Designing an antibody Fv against a fungal HMA domain

An arginine on a helix, with a glutamate and two lysines close by, marked the site on this target, a fungal HMA domain-containing protein. All structures and effects on binding here were computed, and should be read as informed estimates rather than measurements.

Target sequence: MSEQPSQFKFEVAMSCSGCSGAVERALKKQEGVTNVEISLESQTVLVSAIAPATFEVVKEKIAKTGKEIKKSEIVDQVA

Starting design: VH: QVQLQESGPGLVKPSQTLSLTCTVSGYSSTGIDLYNWIRQHPGKGLEWIGYISNSGNTLYNPSLKSRVTISRDTSKNQFSLKLSSVTAADTAVYYCARDSPKDFYWGQGTLVTVSS VL: DVVMTQSPLSLPVTLGQPASISCRSSQSDYDYDLDELFEWFQQRPGQSPRLLIYGASNRASGVPDRFSGSGSGTDFTLKISRVEAEDVGVYYCYQEGDYLSTFGQGTKLEIK

Predicted structure:
Amino acid sequence: MSEQPSQFKFEVAMSCSGCSGAVERALKKQEGVTNVEISLESQTVLVSAIAPATFEVVKEKIAKTGKEIKKSEIVDQVA
Amino acid sequence: QVQLQESGPGLVKPSQTLSLTCTVSGYSSTGIDLYNWIRQHPGKGLEWIGYISNSGNTLYNPSLKSRVTISRDTSKNQFSLKLSSVTAADTAVYYCARDSPKDFYWGQGTLVTVSS
Amino acid sequence: DVVMTQSPLSLPVTLGQPASISCRSSQSDYDYDLDELFEWFQQRPGQSPRLLIYGASNRASGVPDRFSGSGSGTDFTLKISRVEAEDVGVYYCYQEGDYLSTFGQGTKLEIK
Repeated sequence: MSEQPSQFKFEVAMSCSGCSGAVERALKKQEGVTNVEISLESQTVLVSAIAPATFEVVKEKIAKTGKEIKKSEIVDQVA
Repeated sequence: QVQLQESGPGLVKPSQTLSLTCTVSGYSSTGIDLYNWIRQHPGKGLEWIGYISNSGNTLYNPSLKSRVTISRDTSKNQFSLKLSSVTAADTAVYYCARDSPKDFYWGQGTLVTVSS
Repeated sequence: DVVMTQSPLSLPVTLGQPASISCRSSQSDYDYDLDELFEWFQQRPGQSPRLLIYGASNRASGVPDRFSGSGSGTDFTLKISRVEAEDVGVYYCYQEGDYLSTFGQGTKLEIK
């Protein structure tokens, strides 16, 4: 039995450090999130997660910050 | 087992820049921690100064924002505070702290006195 | 801007009796979960603060079960079921906001 982190990628409308900070703090509180990488320049959020943080759970957590999610995907076959 | 330790001068003259460094030791297992500076004026409560995240994002207390810079040196497991143009009103105990998902680790604090 | 208002500011308690501290956030009526962003800290005399409660109601590691947190939205309460001598100190509520984090003014707990 192995627990490999899933990776989820989101394009999120973040115009300032307050916006990206809100997303980062919300994800810090979500059980199962193990890493967050945010780029304000590319407006991307890359989340590594294990159960119970499924794709839908993480997406909802970001949405609750009030920041618009423009695109979302599961990243598991690019390597 | 995570430990934080503040270092820097205990006495700073008015108009100079207060500069402190926090060294983080012990295991850090996540990319989701926030690295805070918090101060406590003599006989008063806690005041949040700001943080820097693992991603390098910073957020500062609006009342201090024009004078604050927080930076991080991940190769040395350190993060730093610079507070410019200090006055006697900046005399306080300065704490560094790491905000983790289920824990919040504090340094022991260092008194910085701003005096001629 | 967010203001955290604690009550009472001074709390003398007899050993073995319960204690209750309230905190109210001026950050109200927002459409997101403020409970996850709410913490309680304890600062004993001469020491650094330590985390007691995270996410409004979860005890941090090593915190005795006589401490409990409750509340939601803008109103939060810290309770100590039976006060012990080691509980003397100042208690702070803390909330993370969109653009700043802020502490309450503190409640000083003393033994009568």

HC and LC denote the binder's heavy and light chains, and residues with neither label belong to the target. Numbering is sequential along each chain. Each mutant was made from the best design so far and compared with it.

1. LC Y99N replaced a CDR-L3 tyrosine that lay against Cys16 and Gly18. Predicted affinity stayed level, and the starting design was retained. The asparagine only grazed Gly18, and LC Glu96 lost its salt bridge to Lys29, so the ring's contacts seemed dispensable.

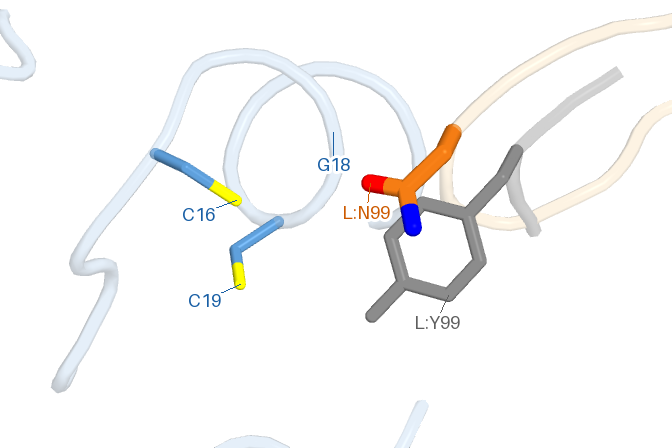
LC Y99N beside Cys16, Gly18 and Cys19, with the old side chain gray, the new one orange and target residues blue. The close-ups each come from a single predicted structure, whose polar contacts are dashed; the text goes by what most predictions agree on, which may be fewer bonds.

2. HC Y51R replaced a CDR-H2 tyrosine hydrogen-bonded to Arg25, and LC Y99H again changed the ring beside Gly18. This binder was predicted to stick less well than the best design so far. It could not be placed reliably, so its contacts were unknown, though a new arginine near Arg25 may have been repelled.

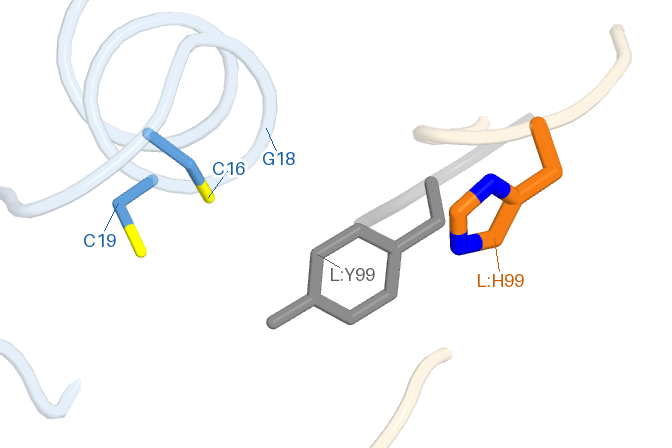
LC Y99H near Cys16, Gly18 and Cys19.

3. HC L59F and LC Y32F changed residues that brushed Arg25 and Lys64, respectively, while LC E96R replaced a CDR-L3 glutamate paired with Arg25 and Lys29. Predicted binding deteriorated sharply. No trustworthy pose emerged. Reversing a charge that faced two basic residues was the likeliest cause, although it was not tested alone.

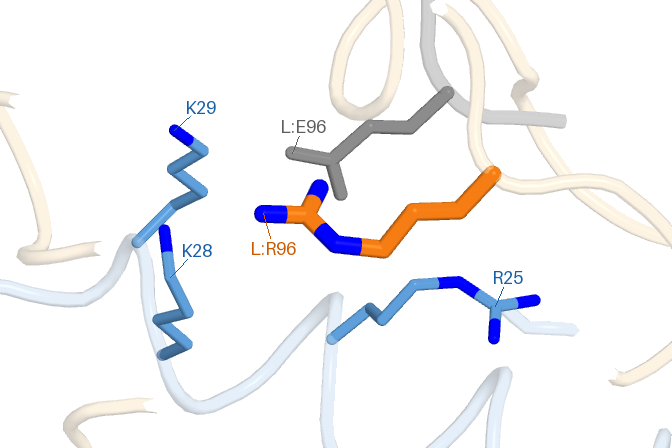
LC E96R near Arg25, Lys28 and Lys29.

4. LC L37F enlarged a CDR-L1 leucine that rested on Lys29. Its modelled binding was judged better, and it became the best design so far. The phenylalanine covered Arg25, Ala26 and Lys29, while a salt bridge to Arg25 passed from LC Glu96 to LC Asp98. Arginine and lysine have long hydrocarbon stems, and the broad ring probably buried these more fully.

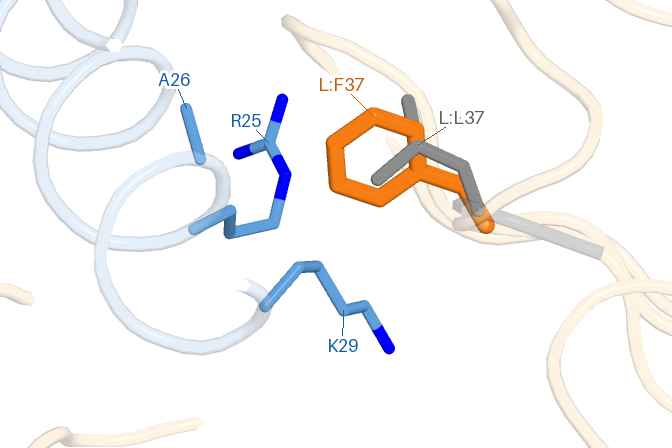
LC L37F with Arg25, Ala26 and Lys29.

5. LC E36R replaced a glutamate paired with Lys61, LC F37L removed the ring over the helix, and LC E96D shortened an acid paired with Lys29. The computed verdict was a loss. The aspartate kept its salt bridge, but the arginine brought positive charge close to Lys61 and the leucine reached only Lys29. Repulsion and reduced packing could both have contributed.

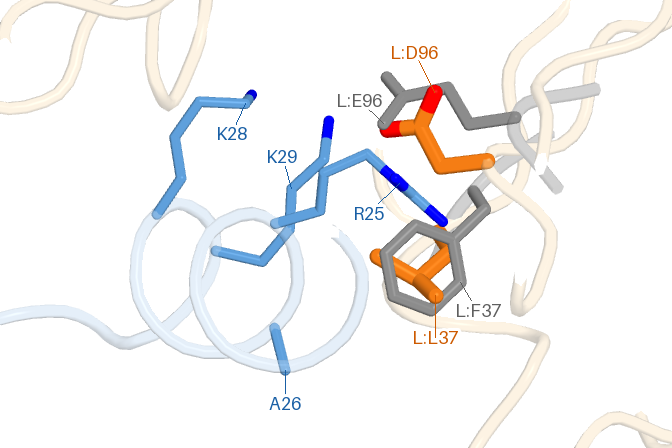
LC F37L and LC E96D with Arg25, Ala26, Lys28 and Lys29.

6. LC F37L was paired with LC Y99I, changing the rings on Arg25, Ala26 and Lys29 and on Gly18. Predicted affinity fell. The leucine missed Ala26, the isoleucine scarcely reached Arg25, and LC Asp98 switched from Arg25 to Lys67. Since LC position 99 had tolerated asparagine, losing the phenylalanine was the more likely cause.

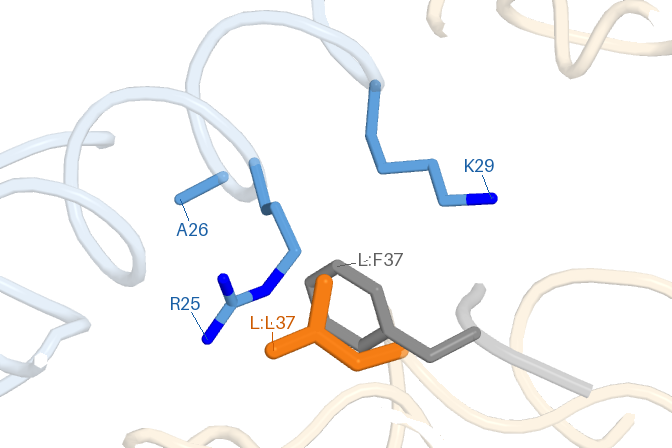
LC F37L with Arg25, Ala26 and Lys29.

7. HC I32Y changed a CDR-H1 residue lying between the helix and the strand at Asn35 and Val36. HC D99S removed a CDR-H3 salt bridge to Lys28, and LC Y32E replaced a ring on Lys64 and Thr65. The binder was expected to stick far less well. The new tyrosine, serine and glutamate bonded to Glu24, Lys28 and Arg25, respectively, but HC Tyr51 and HC Ser55 lost hydrogen bonds. The new bonds apparently could not repay those losses and the missing Lys28 charge pair.

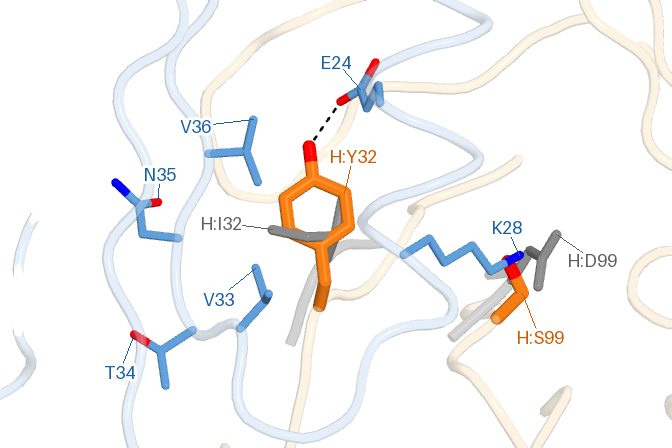
HC I32Y and HC D99S with Glu24, Lys28 and Val33 through Val36.

8. HC T30R changed a CDR-H1 residue with no steady contact, and LC D98T replaced the aspartate paired with Arg25. Predicted binding improved, and both substitutions were carried forward. The arginine just reached Val33 and Thr34. LC Thr98 and LC Glu96 made backbone hydrogen bonds with Arg25, and LC Tyr99 bonded to Lys67. CDR-L3 may have settled more favorably, but neither substitution could be credited alone.

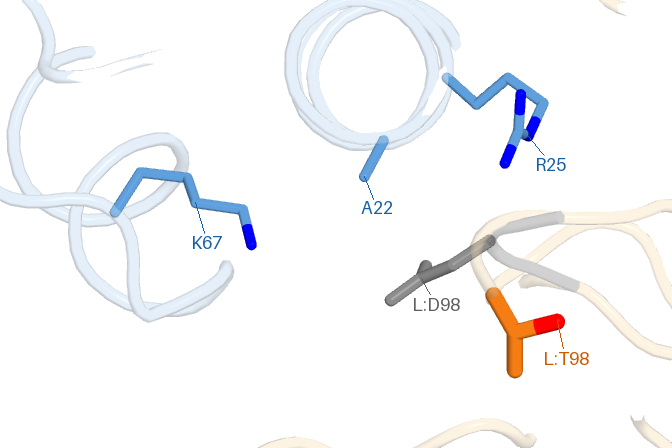
LC D98T with Ala22, Arg25 and Lys67.

9. HC I32F changed the isoleucine against Lys28 and the strand, LC F37E replaced the ring on Ala26 and Lys29, and LC T98E changed a residue bonded to Arg25. Modelled binding was judged much worse. The new phenylalanine exchanged Val33 for Glu24, and LC Glu98 paired with Lys67, but LC Glu37 hardly touched the helix. Even among basic residues, an acid seemed a poor replacement for aromatic packing.

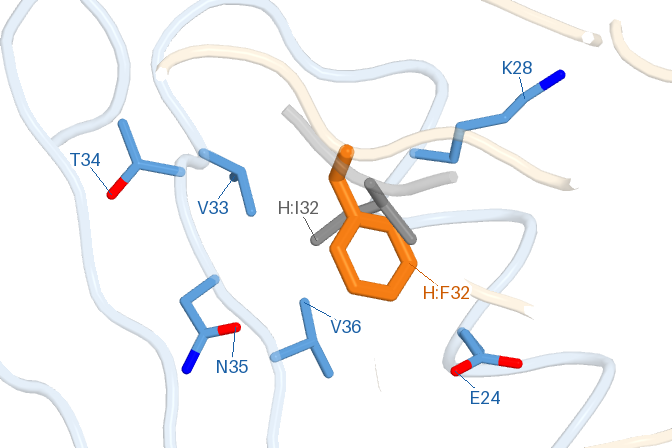
HC I32F with Glu24, Lys28 and Val33 through Val36.

10. HC I32Y, at the same helix and strand contact, came with HC S100G, at a CDR-H3 serine that skimmed Lys28. The prediction was a loss. The tyrosine hydrogen-bonded to Glu24 and paired backbone to backbone with Val33, while HC Ser55 moved from Glu24 to Asn35. The contacts did not explain the decline, though glycine may have loosened the loop.

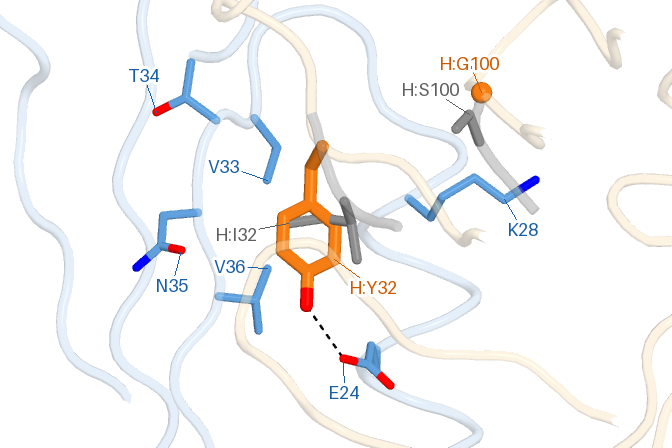
HC I32Y and HC S100G with Glu24, Lys28 and Val33 through Val36.

11. HC D99E lengthened the acid paired with Lys28 by one carbon. Predicted affinity dropped. The salt bridge survived, but LC Glu96 and LC Tyr99 lost their hydrogen bonds to Arg25 and Lys67. With charge unchanged, the shorter aspartate presumably fitted the spacing better.

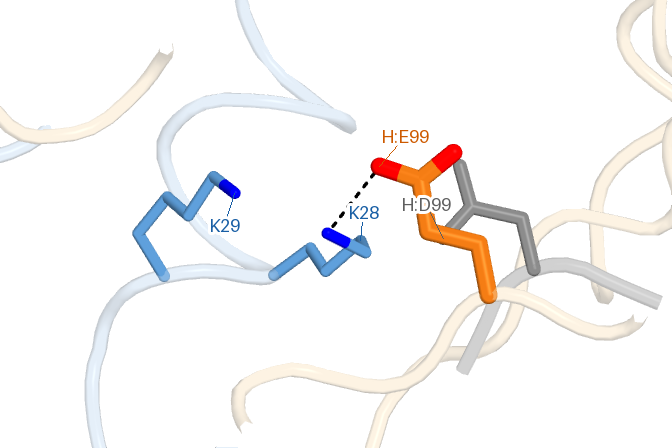
HC D99E with Lys28 and Lys29.

12. HC I32Y again changed the strand contact, HC D33Y altered a neighbor with no steady partner, and LC T98L replaced the threonine bonded to Arg25. The binder was predicted to stick about as well as the best design so far, and was not adopted. HC Tyr32 bonded to Glu24 and Val33, HC Tyr33 found no partner, and the leucine kept the backbone bond while touching Gly18. These gains may have been offset by hydrogen bonds lost elsewhere.

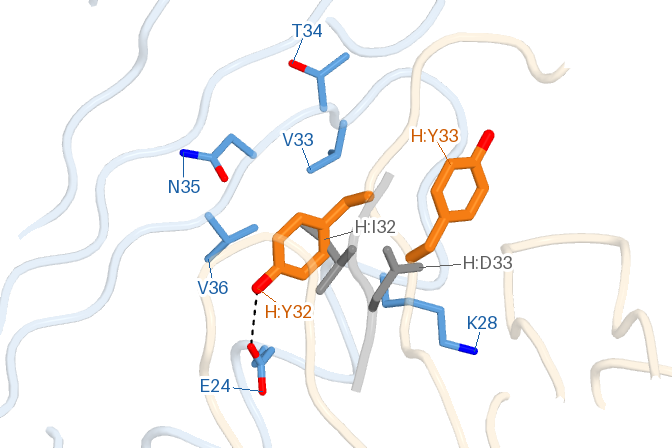
HC I32Y and HC D33Y with Glu24, Lys28 and Val33 through Val36.

13. LC L100F enlarged a CDR-L3 leucine that only brushed Arg25. Predicted binding persisted essentially unchanged, and the leucine stayed. The ring made no lasting contact, so it probably had nothing to bury. LC Tyr99 lost its bond to Lys67 at no evident cost.

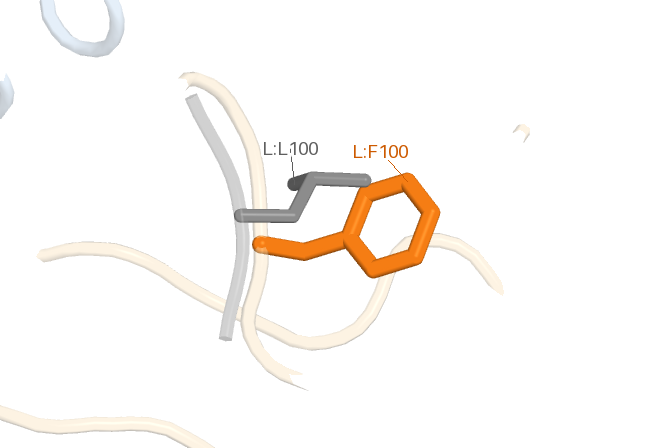
LC L100F, with no target residue near enough to be drawn.

14. HC S55E replaced a CDR-H2 serine bonded to Glu24, HC T58A changed a residue grazing Ser17, and HC D99T removed the acid paired with Lys28. Computed binding was judged far worse. The glutamate reached Lys28 but sat close to Glu24, the alanine and threonine made no steady contacts, and HC Ile32 slipped off Asn35 and Val36. Acid facing acid, together with loss of the aspartate, was a plausible explanation.

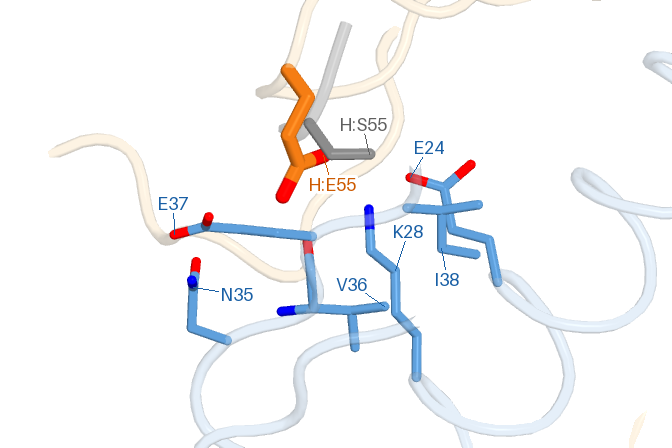
HC S55E with Glu24, Lys28 and Asn35 through Ile38.

15. HC I32Y changed the strand contact, HC L34Y replaced a leucine on Arg25 and Lys28, and HC N57Y replaced an asparagine bonded to Glu24. The modelled verdict was a gain, and all three were carried forward. The pose shifted so that all three rings lay against Glu24, with HC Tyr32 and HC Tyr34 also hydrogen-bonding to it. HC Tyr32 bonded to the backbone of Val33 and Val36, and HC Lys102 paired with Glu31, while HC Tyr51 left Arg25. Tyrosine offers both a packing surface and a hydrogen-bond donor, which probably suited Glu24. Earlier mutants containing HC I32Y had not improved, so the credit belonged to the combination.

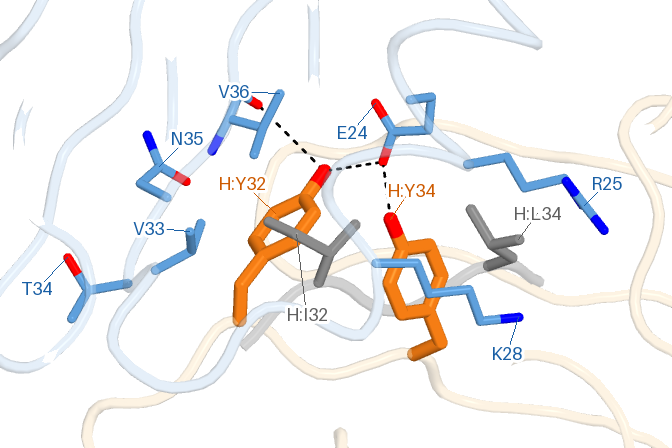
HC I32Y and HC L34Y with Glu24, Arg25, Lys28 and Val33 through Val36.

16. HC Y51F changed a ring now barely reaching Lys28, HC Y57K replaced one on Glu24, and LC Y99E replaced one on Gly18. Predicted affinity declined. The phenylalanine had no steady contact, the lysine paired with Glu24, and the glutamate bonded to Ser17. HC Tyr34 lost its hold on Glu24, suggesting that the salt bridge was worth less than the tyrosine cluster.

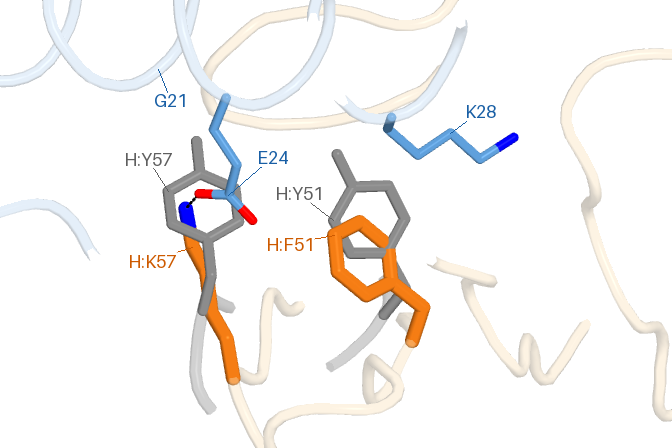
HC Y57K and HC Y51F with Gly21, Glu24 and Lys28.

17. HC P101G replaced a CDR-H3 proline on Lys29, LC G97A changed a glycine skimming Arg25, and LC T98S trimmed a threonine on Gly21. This binder was predicted to stick much less well. The serine made a backbone bond with Arg25, while the new glycine and alanine barely met the target. Lost packing and altered loop shapes may have been responsible, since proline stiffens a backbone and glycine permits turns that alanine resists.

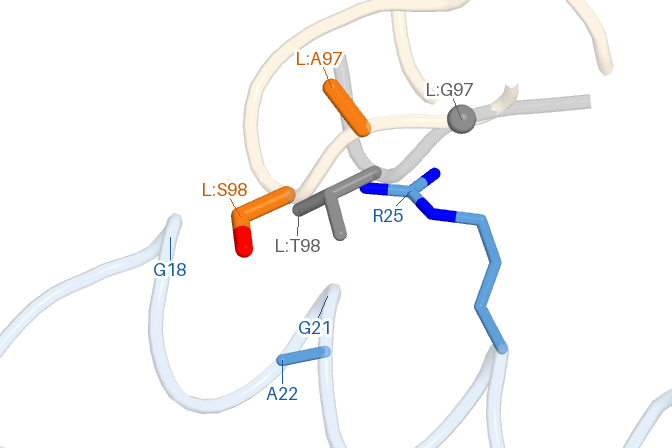
LC T98S and LC G97A with Gly18, Gly21, Ala22 and Arg25.

The best design overall was mutant 15, carrying HC T30R, I32Y, L34Y and N57Y with LC L37F and D98T. It was predicted to bind far better than the starting design, and its interface was modelled with confidence.

Final design: VH: QVQLQESGPGLVKPSQTLSLTCTVSGYSSRGYDYYNWIRQHPGKGLEWIGYISNSGYTLYNPSLKSRVTISRDTSKNQFSLKLSSVTAADTAVYYCARDSPKDFYWGQGTLVTVSS VL: DVVMTQSPLSLPVTLGQPASISCRSSQSDYDYDLDEFFEWFQQRPGQSPRLLIYGASNRASGVPDRFSGSGSGTDFTLKISRVEAEDVGVYYCYQEGTYLSTFGQGTKLEIK

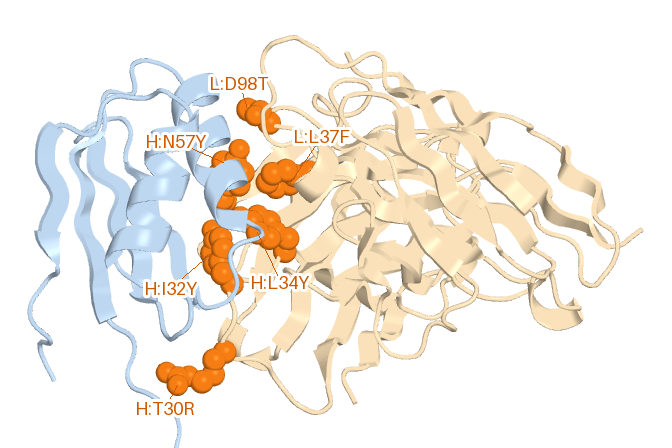
The final complex, with the target pale blue, the binder pale orange and side chains that differ from the start as orange spheres.

Overall, the predictions favored aromatic rings on the helix, supported by well-placed charges. Glu24 suited tyrosines at HC positions 32, 34 and 57 as a group, with the first also bonding to the backbone of Val33 and Val36. Arg25 and Lys29 suited phenylalanine at LC position 37, the only single substitution predicted to help. Lys28 and Lys29 paired with HC Asp99, preferred over glutamate, and with LC Glu96, while LC Glu39 also met Lys29. At the edges, LC Glu36 met Lys61, LC Asp33 met Lys64, and HC Lys102 met Glu31. LC positions 99 and 100 each tolerated a substitution.

The predictions argued against positive charges facing Arg25, Lys29 or Lys61, an acid beside Glu24, trading the packing rings for charged residues, and disturbing HC Pro101 and LC Gly97, although these warnings came from combined substitutions. An added salt bridge alone was no reason to expect tighter binding.